Client: The target is the putative Se/S carrier protein-like domain-containing protein from Aminipila, possibly just one domain of it.

Target sequence: MRKKVVKLIITFADTEQAIACEKKCQEAGIGERLIPVPGQISAGCGLAWKSDVHQKEKIKAFFDKNQVQYEELYEVYLFERCANNEM

Starting nanobody, numbered sequentially: QVQLVESGGGLVQPGGSLRLSCAASGITSSIEIMGWYRQAPGKQRELVARSYNERITYYADSVKGRFTISRDNDKSTVYLQMNSLKPEDTAVYYCNIIEFFDGGDEEDESWGQGTQVTVSS

A model of the two together, with the target as the first chain:
């Protein structure tokens, strides 16, 4: 069974920007993790920062204050498999 | 369905080394993120190391320089080499895999059962 969720996905111009973002966000407890860029956003390779869509303004303010470089922000539906009630 | 079985835990003296293994079966994705987490009694589970791809790896500051995550050629087994072990490394260590499908629009997260690592004199 899979669940449809809305996520905030931040893309980067290169891997170096993605790694720098991860380090700063992990230290600050912002967002979730890097993921491969979802195909609905780009057909290419790369990593993106996944976060709760409701933290969009908080994340944008954090990026500005901490000089985190990024390419673009997207709000997209993703699917997550979840455990059903198990016996 | 992905199933993960950890092994390699045990009792070791401070300064010692252990190599954890995580045998995976049922991986059907071509893109996956693999990691090791640990949980000490009374603490929250914490990320120890994560491999995003062959080039990009994350390590928690507490283990950086001491632990190394790796994967075998057929990508069915993931390892955590733990060197210079300290009492604070004592925890149950869990393997984690996140598979990505449909061009990354769908993910499926799987966990192992855990293996105990105890660092004590």

Consultant: All structures and binding effects here are computed, not measured.

Client: What is your verdict on R to Q at position 50 with N to F at position 53?

Consultant: Unfavourable; predicted binding goes down. In CDR2, R50 lies against target R33, while N53 has no lasting contact. The variant cannot be placed reliably, and either edit could be responsible.

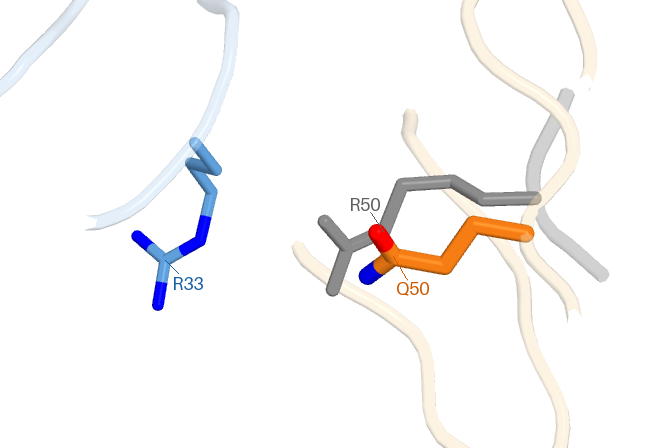
R to Q at position 50 near target R33, with the old side chain gray, the new one orange and target residues blue. Throughout, dashed lines are the polar contacts of just the one model drawn; the text goes by what most predictions agree on, which may be fewer bonds.

Client: Would I to N at position 56 with D to E at position 108 raise or lower binding?

Consultant: Lower it sharply, the predictions say. I56 rests against target T15, I19 and L47, and CDR3's D108 forms a salt bridge with target R81. No dependable pose emerges. Polar asparagine may suit that largely hydrophobic patch poorly, though neither edit is isolated.

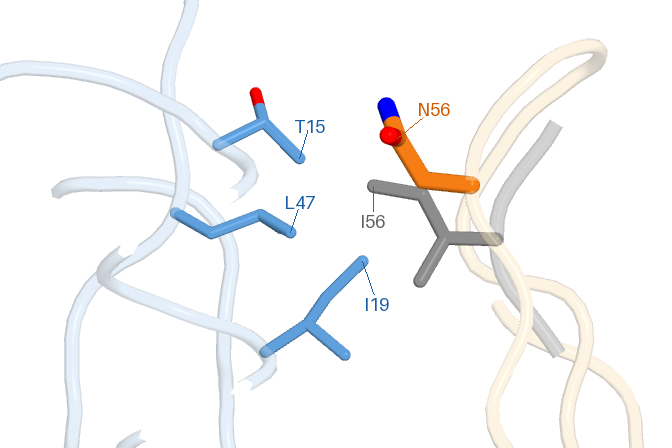
I to N at position 56, with target T15, I19 and L47.

Client: How does Y to D at position 52 with E to V at position 107 change binding?

Consultant: It severely erodes predicted binding. Y52 hydrogen-bonds to target E22 and touches L34 and L47; E107 forms salt bridges with target R33 and K50. Both side chains are replaced by quite different chemistry, and the variant's placement is uncertain.

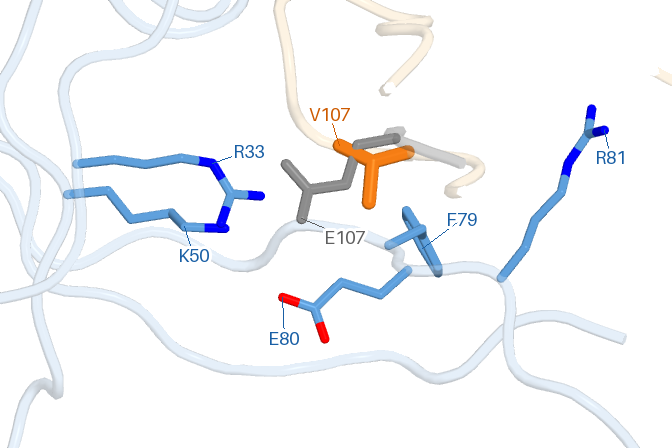
E to V at position 107, overlaid on the earlier pose, with target R33, K50 and F79 to R81.

Client: Would E to H at position 107 with D to N at position 108 bind weaker or stronger?

Consultant: Weaker, by prediction. These edits remove the acids that pair with target R33, K50 and R81. Lost charge pairing is a plausible cause, but there is no reliable pose to inspect.

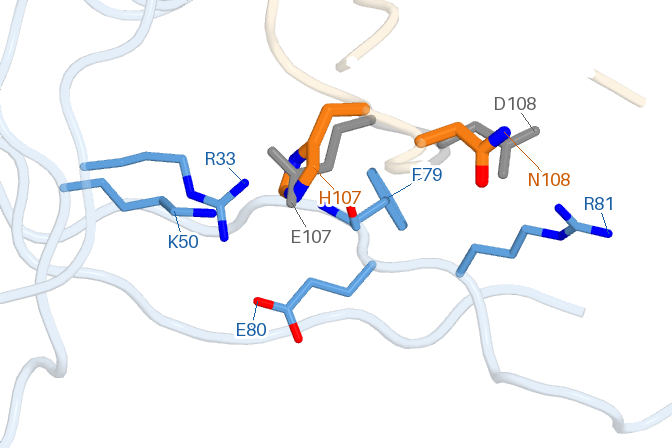
E to H at position 107 and D to N at position 108, with target R33, K50 and F79 to R81.

Client: And your verdict on E to V at position 107 alone?

Consultant: Very unfavourable; predicted binding plunges. Valine cannot make glutamate's salt bridges to target R33 and K50, and the model finds no convincing arrangement. This edit suffices for a large loss, suggesting that the acid anchors CDR3.

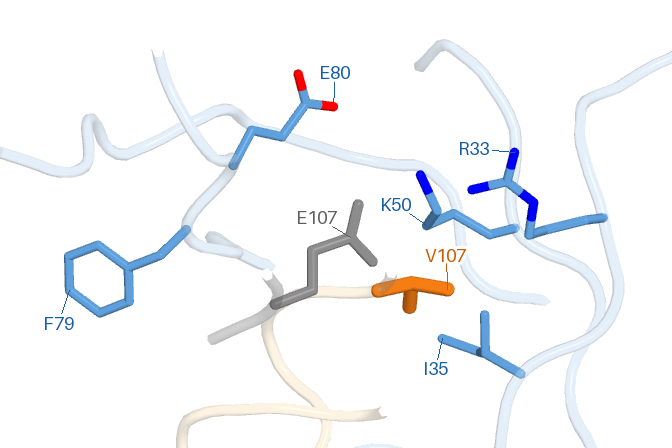
E to V at position 107, with target R33, I35, K50, F79 and E80.

Client: Would I to L at position 31 with G to Y at position 104 raise or lower binding?

Consultant: Raise it, the predictions say. In CDR1, I31 only grazes target P36, whereas leucine settles against it. G104 skims target P38 and L78, while tyrosine lays its ring against R2 and F79. The pose shifts, and binder R50 trades target R33 for a salt bridge with E22. Fuller packing probably helps, though the credit cannot be divided. This variant becomes the template, the design that further edits build on.

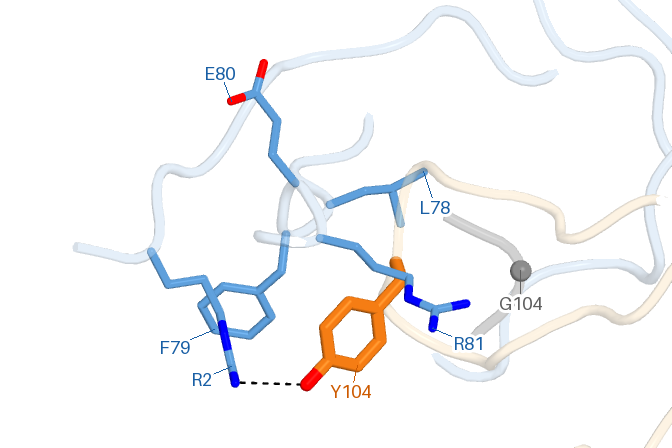
G to Y at position 104, with the old binder overlaid on the new pose, beside target R2 and L78 to R81.

Client: What does I to L at position 33 with F to D at position 101 do?

Consultant: It leaves predicted binding about as is. Binder residue 33 still only brushes target L34, now also L47, and neither residue at 101 holds a contact. Elsewhere, new CDR2 packing may offset the loss of Y52's hydrogen bond and D108's salt bridge. The template stays.

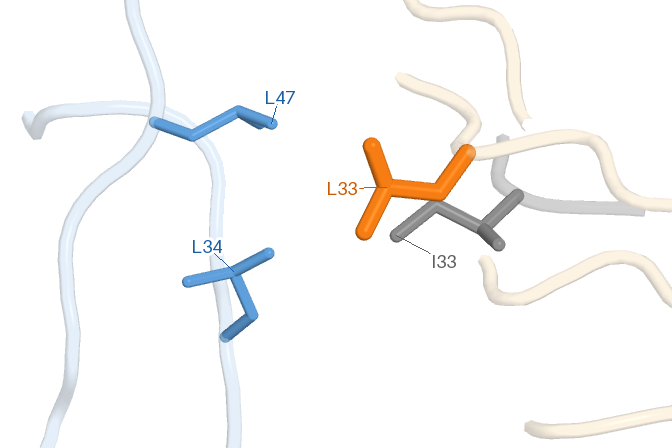
I to L at position 33, with target L34 and L47.

Client: Would D to L at position 105 bind weaker or stronger?

Consultant: Probably neither; the predictions are roughly equal. D105 touches target V5, K7 and L78 and forms salt bridges with K7 and K50, but sits near acidic E32. Leucine keeps that packing and the backbone bond to target F79, and also reaches E80. Extra contact and less repulsion may compensate for the lost bridges. The template keeps aspartate.

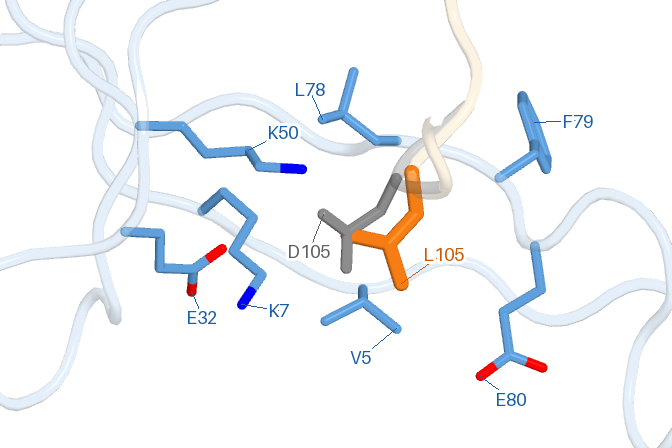
D to L at position 105, with target V5, K7, E32, K50 and L78 to E80.

Client: How do you judge Y to R at position 58 with E to M at position 106?

Consultant: Favourable; predicted binding goes up. Y58 has no stable contact in the template, but arginine stretches along target I19 and K23, forms a salt bridge with E22 and hydrogen-bonds to Q26. Methionine at 106 touches target R81, as glutamate does. The contacts point to arginine, although the pair cannot be separated. Both edits enter the template.

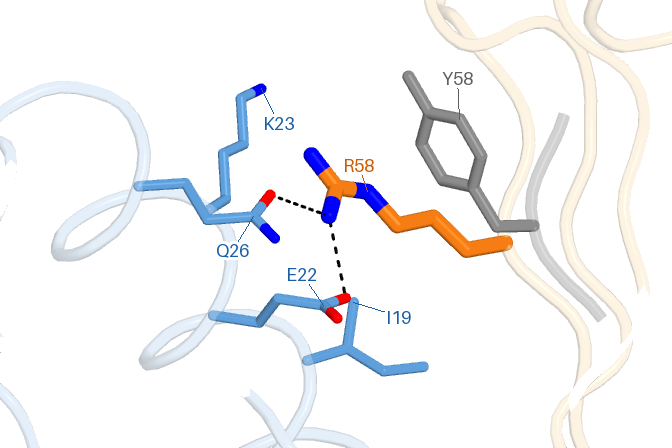
Y to R at position 58, with target I19, E22, K23 and Q26.

Client: Would Y to V at position 52 with F to I at position 100 raise or lower binding?

Consultant: A steep drop is expected. Y52 covers target I19, E22, L34 and L47, and F100 covers target R33, I35 and P36. Smaller, branched side chains probably cannot replace both rings, though the variant has no trustworthy pose to show it.

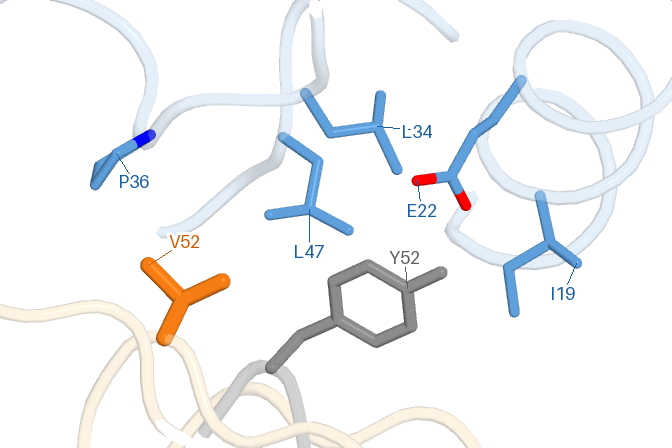
Y to V at position 52, with target I19, E22, L34, P36 and L47.

Client: What is the effect of I to Y at position 56 with Y to G at position 104?

Consultant: It heavily erodes predicted binding. I56 fits against target T15 and L47, where tyrosine may be too bulky. Glycine gives up Y104's hydrogen bond to target R2 and its ring contact with F79. The pose is unresolved, so either could matter.

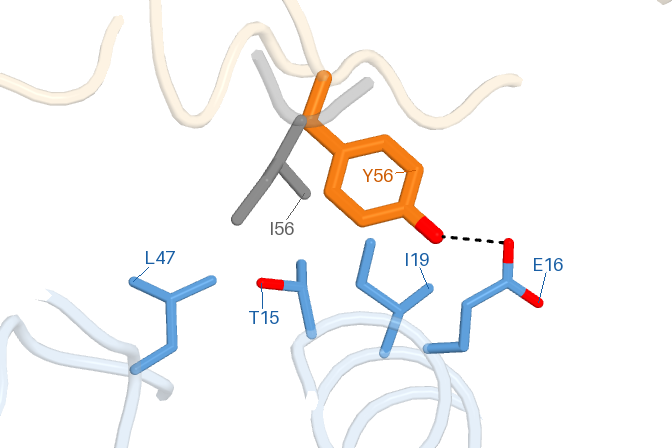
I to Y at position 56, with target T15, E16, I19 and L47.

Client: Would D to T at position 105 bind weaker or stronger?

Consultant: Weaker, according to the model. Threonine keeps target L78 and the backbone bond to F79, but loses V5, K7 and K50 as the pose shifts. Leucine also lacks charge yet still reaches V5 and K7, so shape may matter more than charge here.

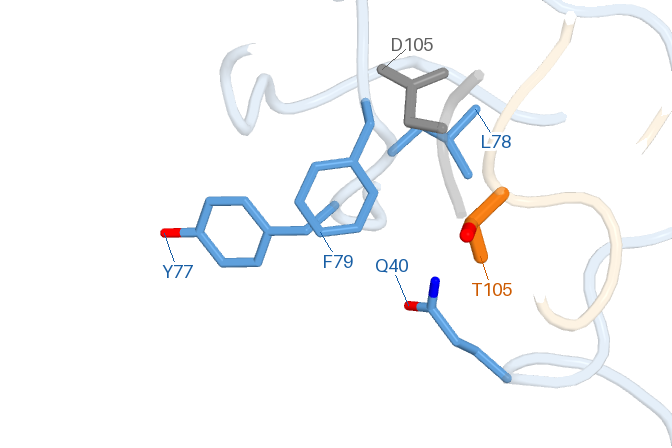
D to T at position 105, with the old binder overlaid on the new pose, beside target Q40 and Y77 to F79.

Client: Your verdict on Y to R at position 52?

Consultant: Strongly unfavourable; predicted binding falls a long way. Although arginine could in principle pair with target E22, it merely grazes L47, and the pose moves. Tyrosine's broad contact and hydrogen bond disappear, suggesting that opposite charge cannot substitute for the ring's fit.

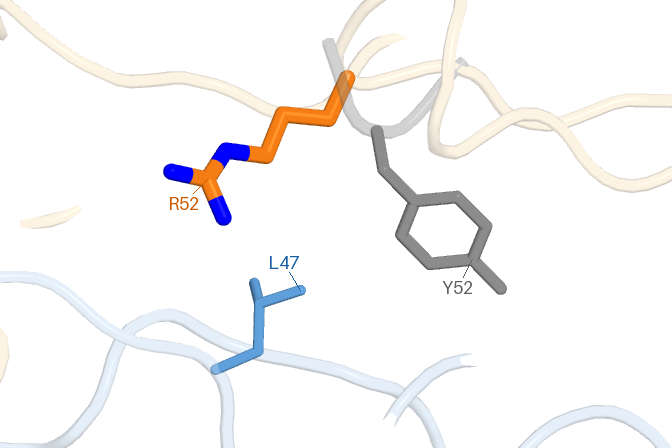
Y to R at position 52, with the old binder overlaid on the new pose, beside target L47.

Client: Would I to R at position 33 raise or lower binding?

Consultant: Raise it, by prediction. Isoleucine makes only glancing contact with target L34, and the new arginine sits near the target's own R33. Like charges ordinarily repel, so the contacts do not explain the gain. The edit joins the template.

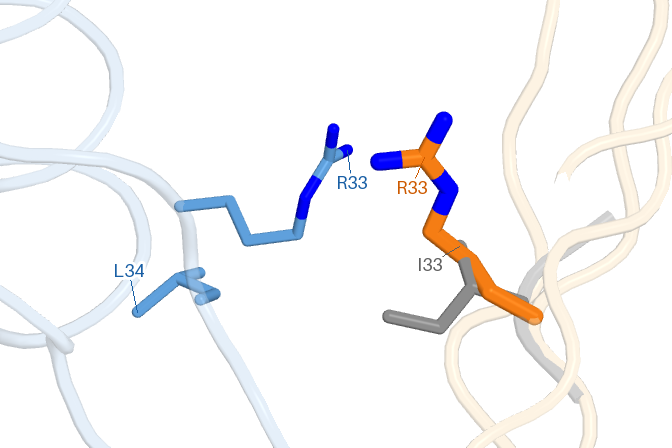
I to R at binder position 33, with target R33 and L34.

Client: How does N to Y at position 53 with Y to R at position 104 change binding?

Consultant: It greatly erodes predicted binding. N53 hardly reaches target C45 and L47, whereas tyrosine meets P36 and L47 and hydrogen-bonds to the G46 backbone. Arginine at 104, however, leaves target R2 and F79 for P38. Losing the ring at 104 may outweigh the added contacts, but neither edit is isolated.

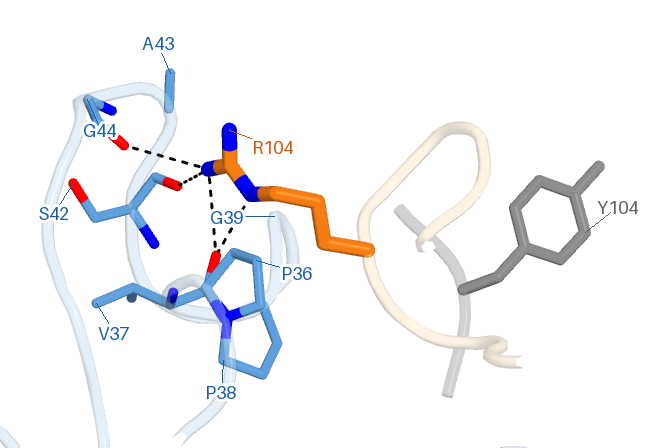
Y to R at position 104, with the old binder overlaid on the new pose, beside target P36 to G39 and S42 to G44.

Client: Would Y to D at position 52 alone bind weaker or stronger?

Consultant: Much weaker, the model suggests, and no credible pose is found. Aspartate removes the ring lying against target I19, L34 and L47 and would bring negative charge near E22. Since arginine also fares badly, the missing ring is the likelier common cause.

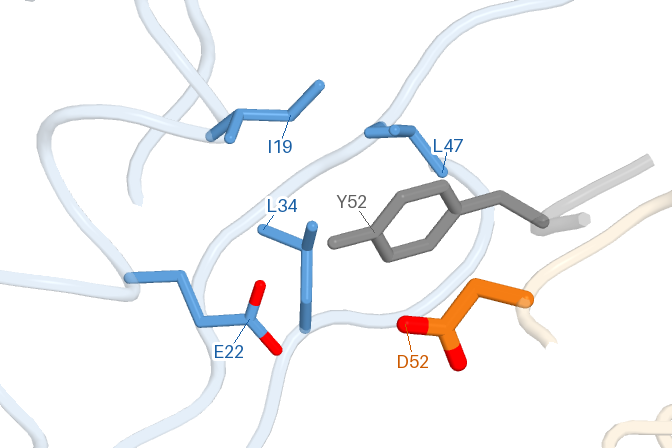
Y to D at position 52, with target I19, E22, L34 and L47.

Client: Which design comes out best overall?

Consultant: The template carrying I to L at position 31, I to R at position 33, Y to R at position 58, G to Y at position 104 and E to M at position 106. It is predicted to bind far better than the start, with a confidently modelled interface.

Its sequence is: QVQLVESGGGLVQPGGSLRLSCAASGITSSLERMGWYRQAPGKQRELVARSYNERITRYADSVKGRFTISRDNDKSTVYLQMNSLKPEDTAVYYCNIIEFFDGYDMEDESWGQGTQVTVSS

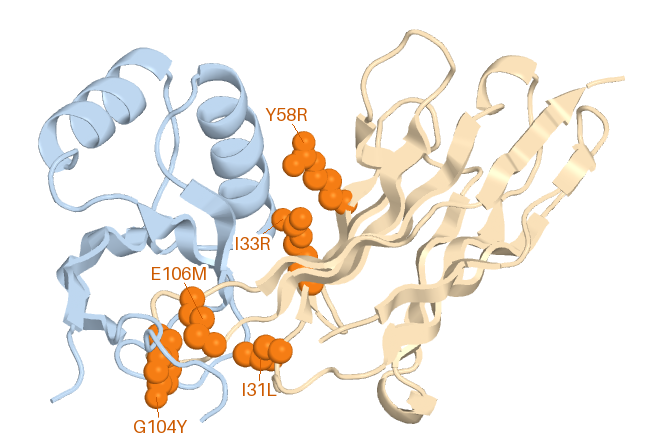
The final complex, with the target pale blue, the binder pale orange and side chains that differ from the start as orange spheres.

Client: So what does this target want from a binder?

Consultant: The predictions most clearly favor tyrosine at binder position 52, covering target I19, L34 and L47 while bonding to E22, and glutamate at 107, pairing with target R33 and K50. Position 105 takes aspartate or leucine, both of which reach target V5 and K7.

On evidence from paired edits, they also favor arginines at 50 and 58 near target E22, isoleucine at 56 against L47, leucine at 31 and phenylalanine at 100 against P36, tyrosine at 104 against R2 and F79, and aspartate at 108 beside R81. Arginine at binder position 33 is favored for reasons that remain unclear.

They argue against trading the ring at 52 for a charge of either sign, removing the acid at 107, or putting threonine at 105.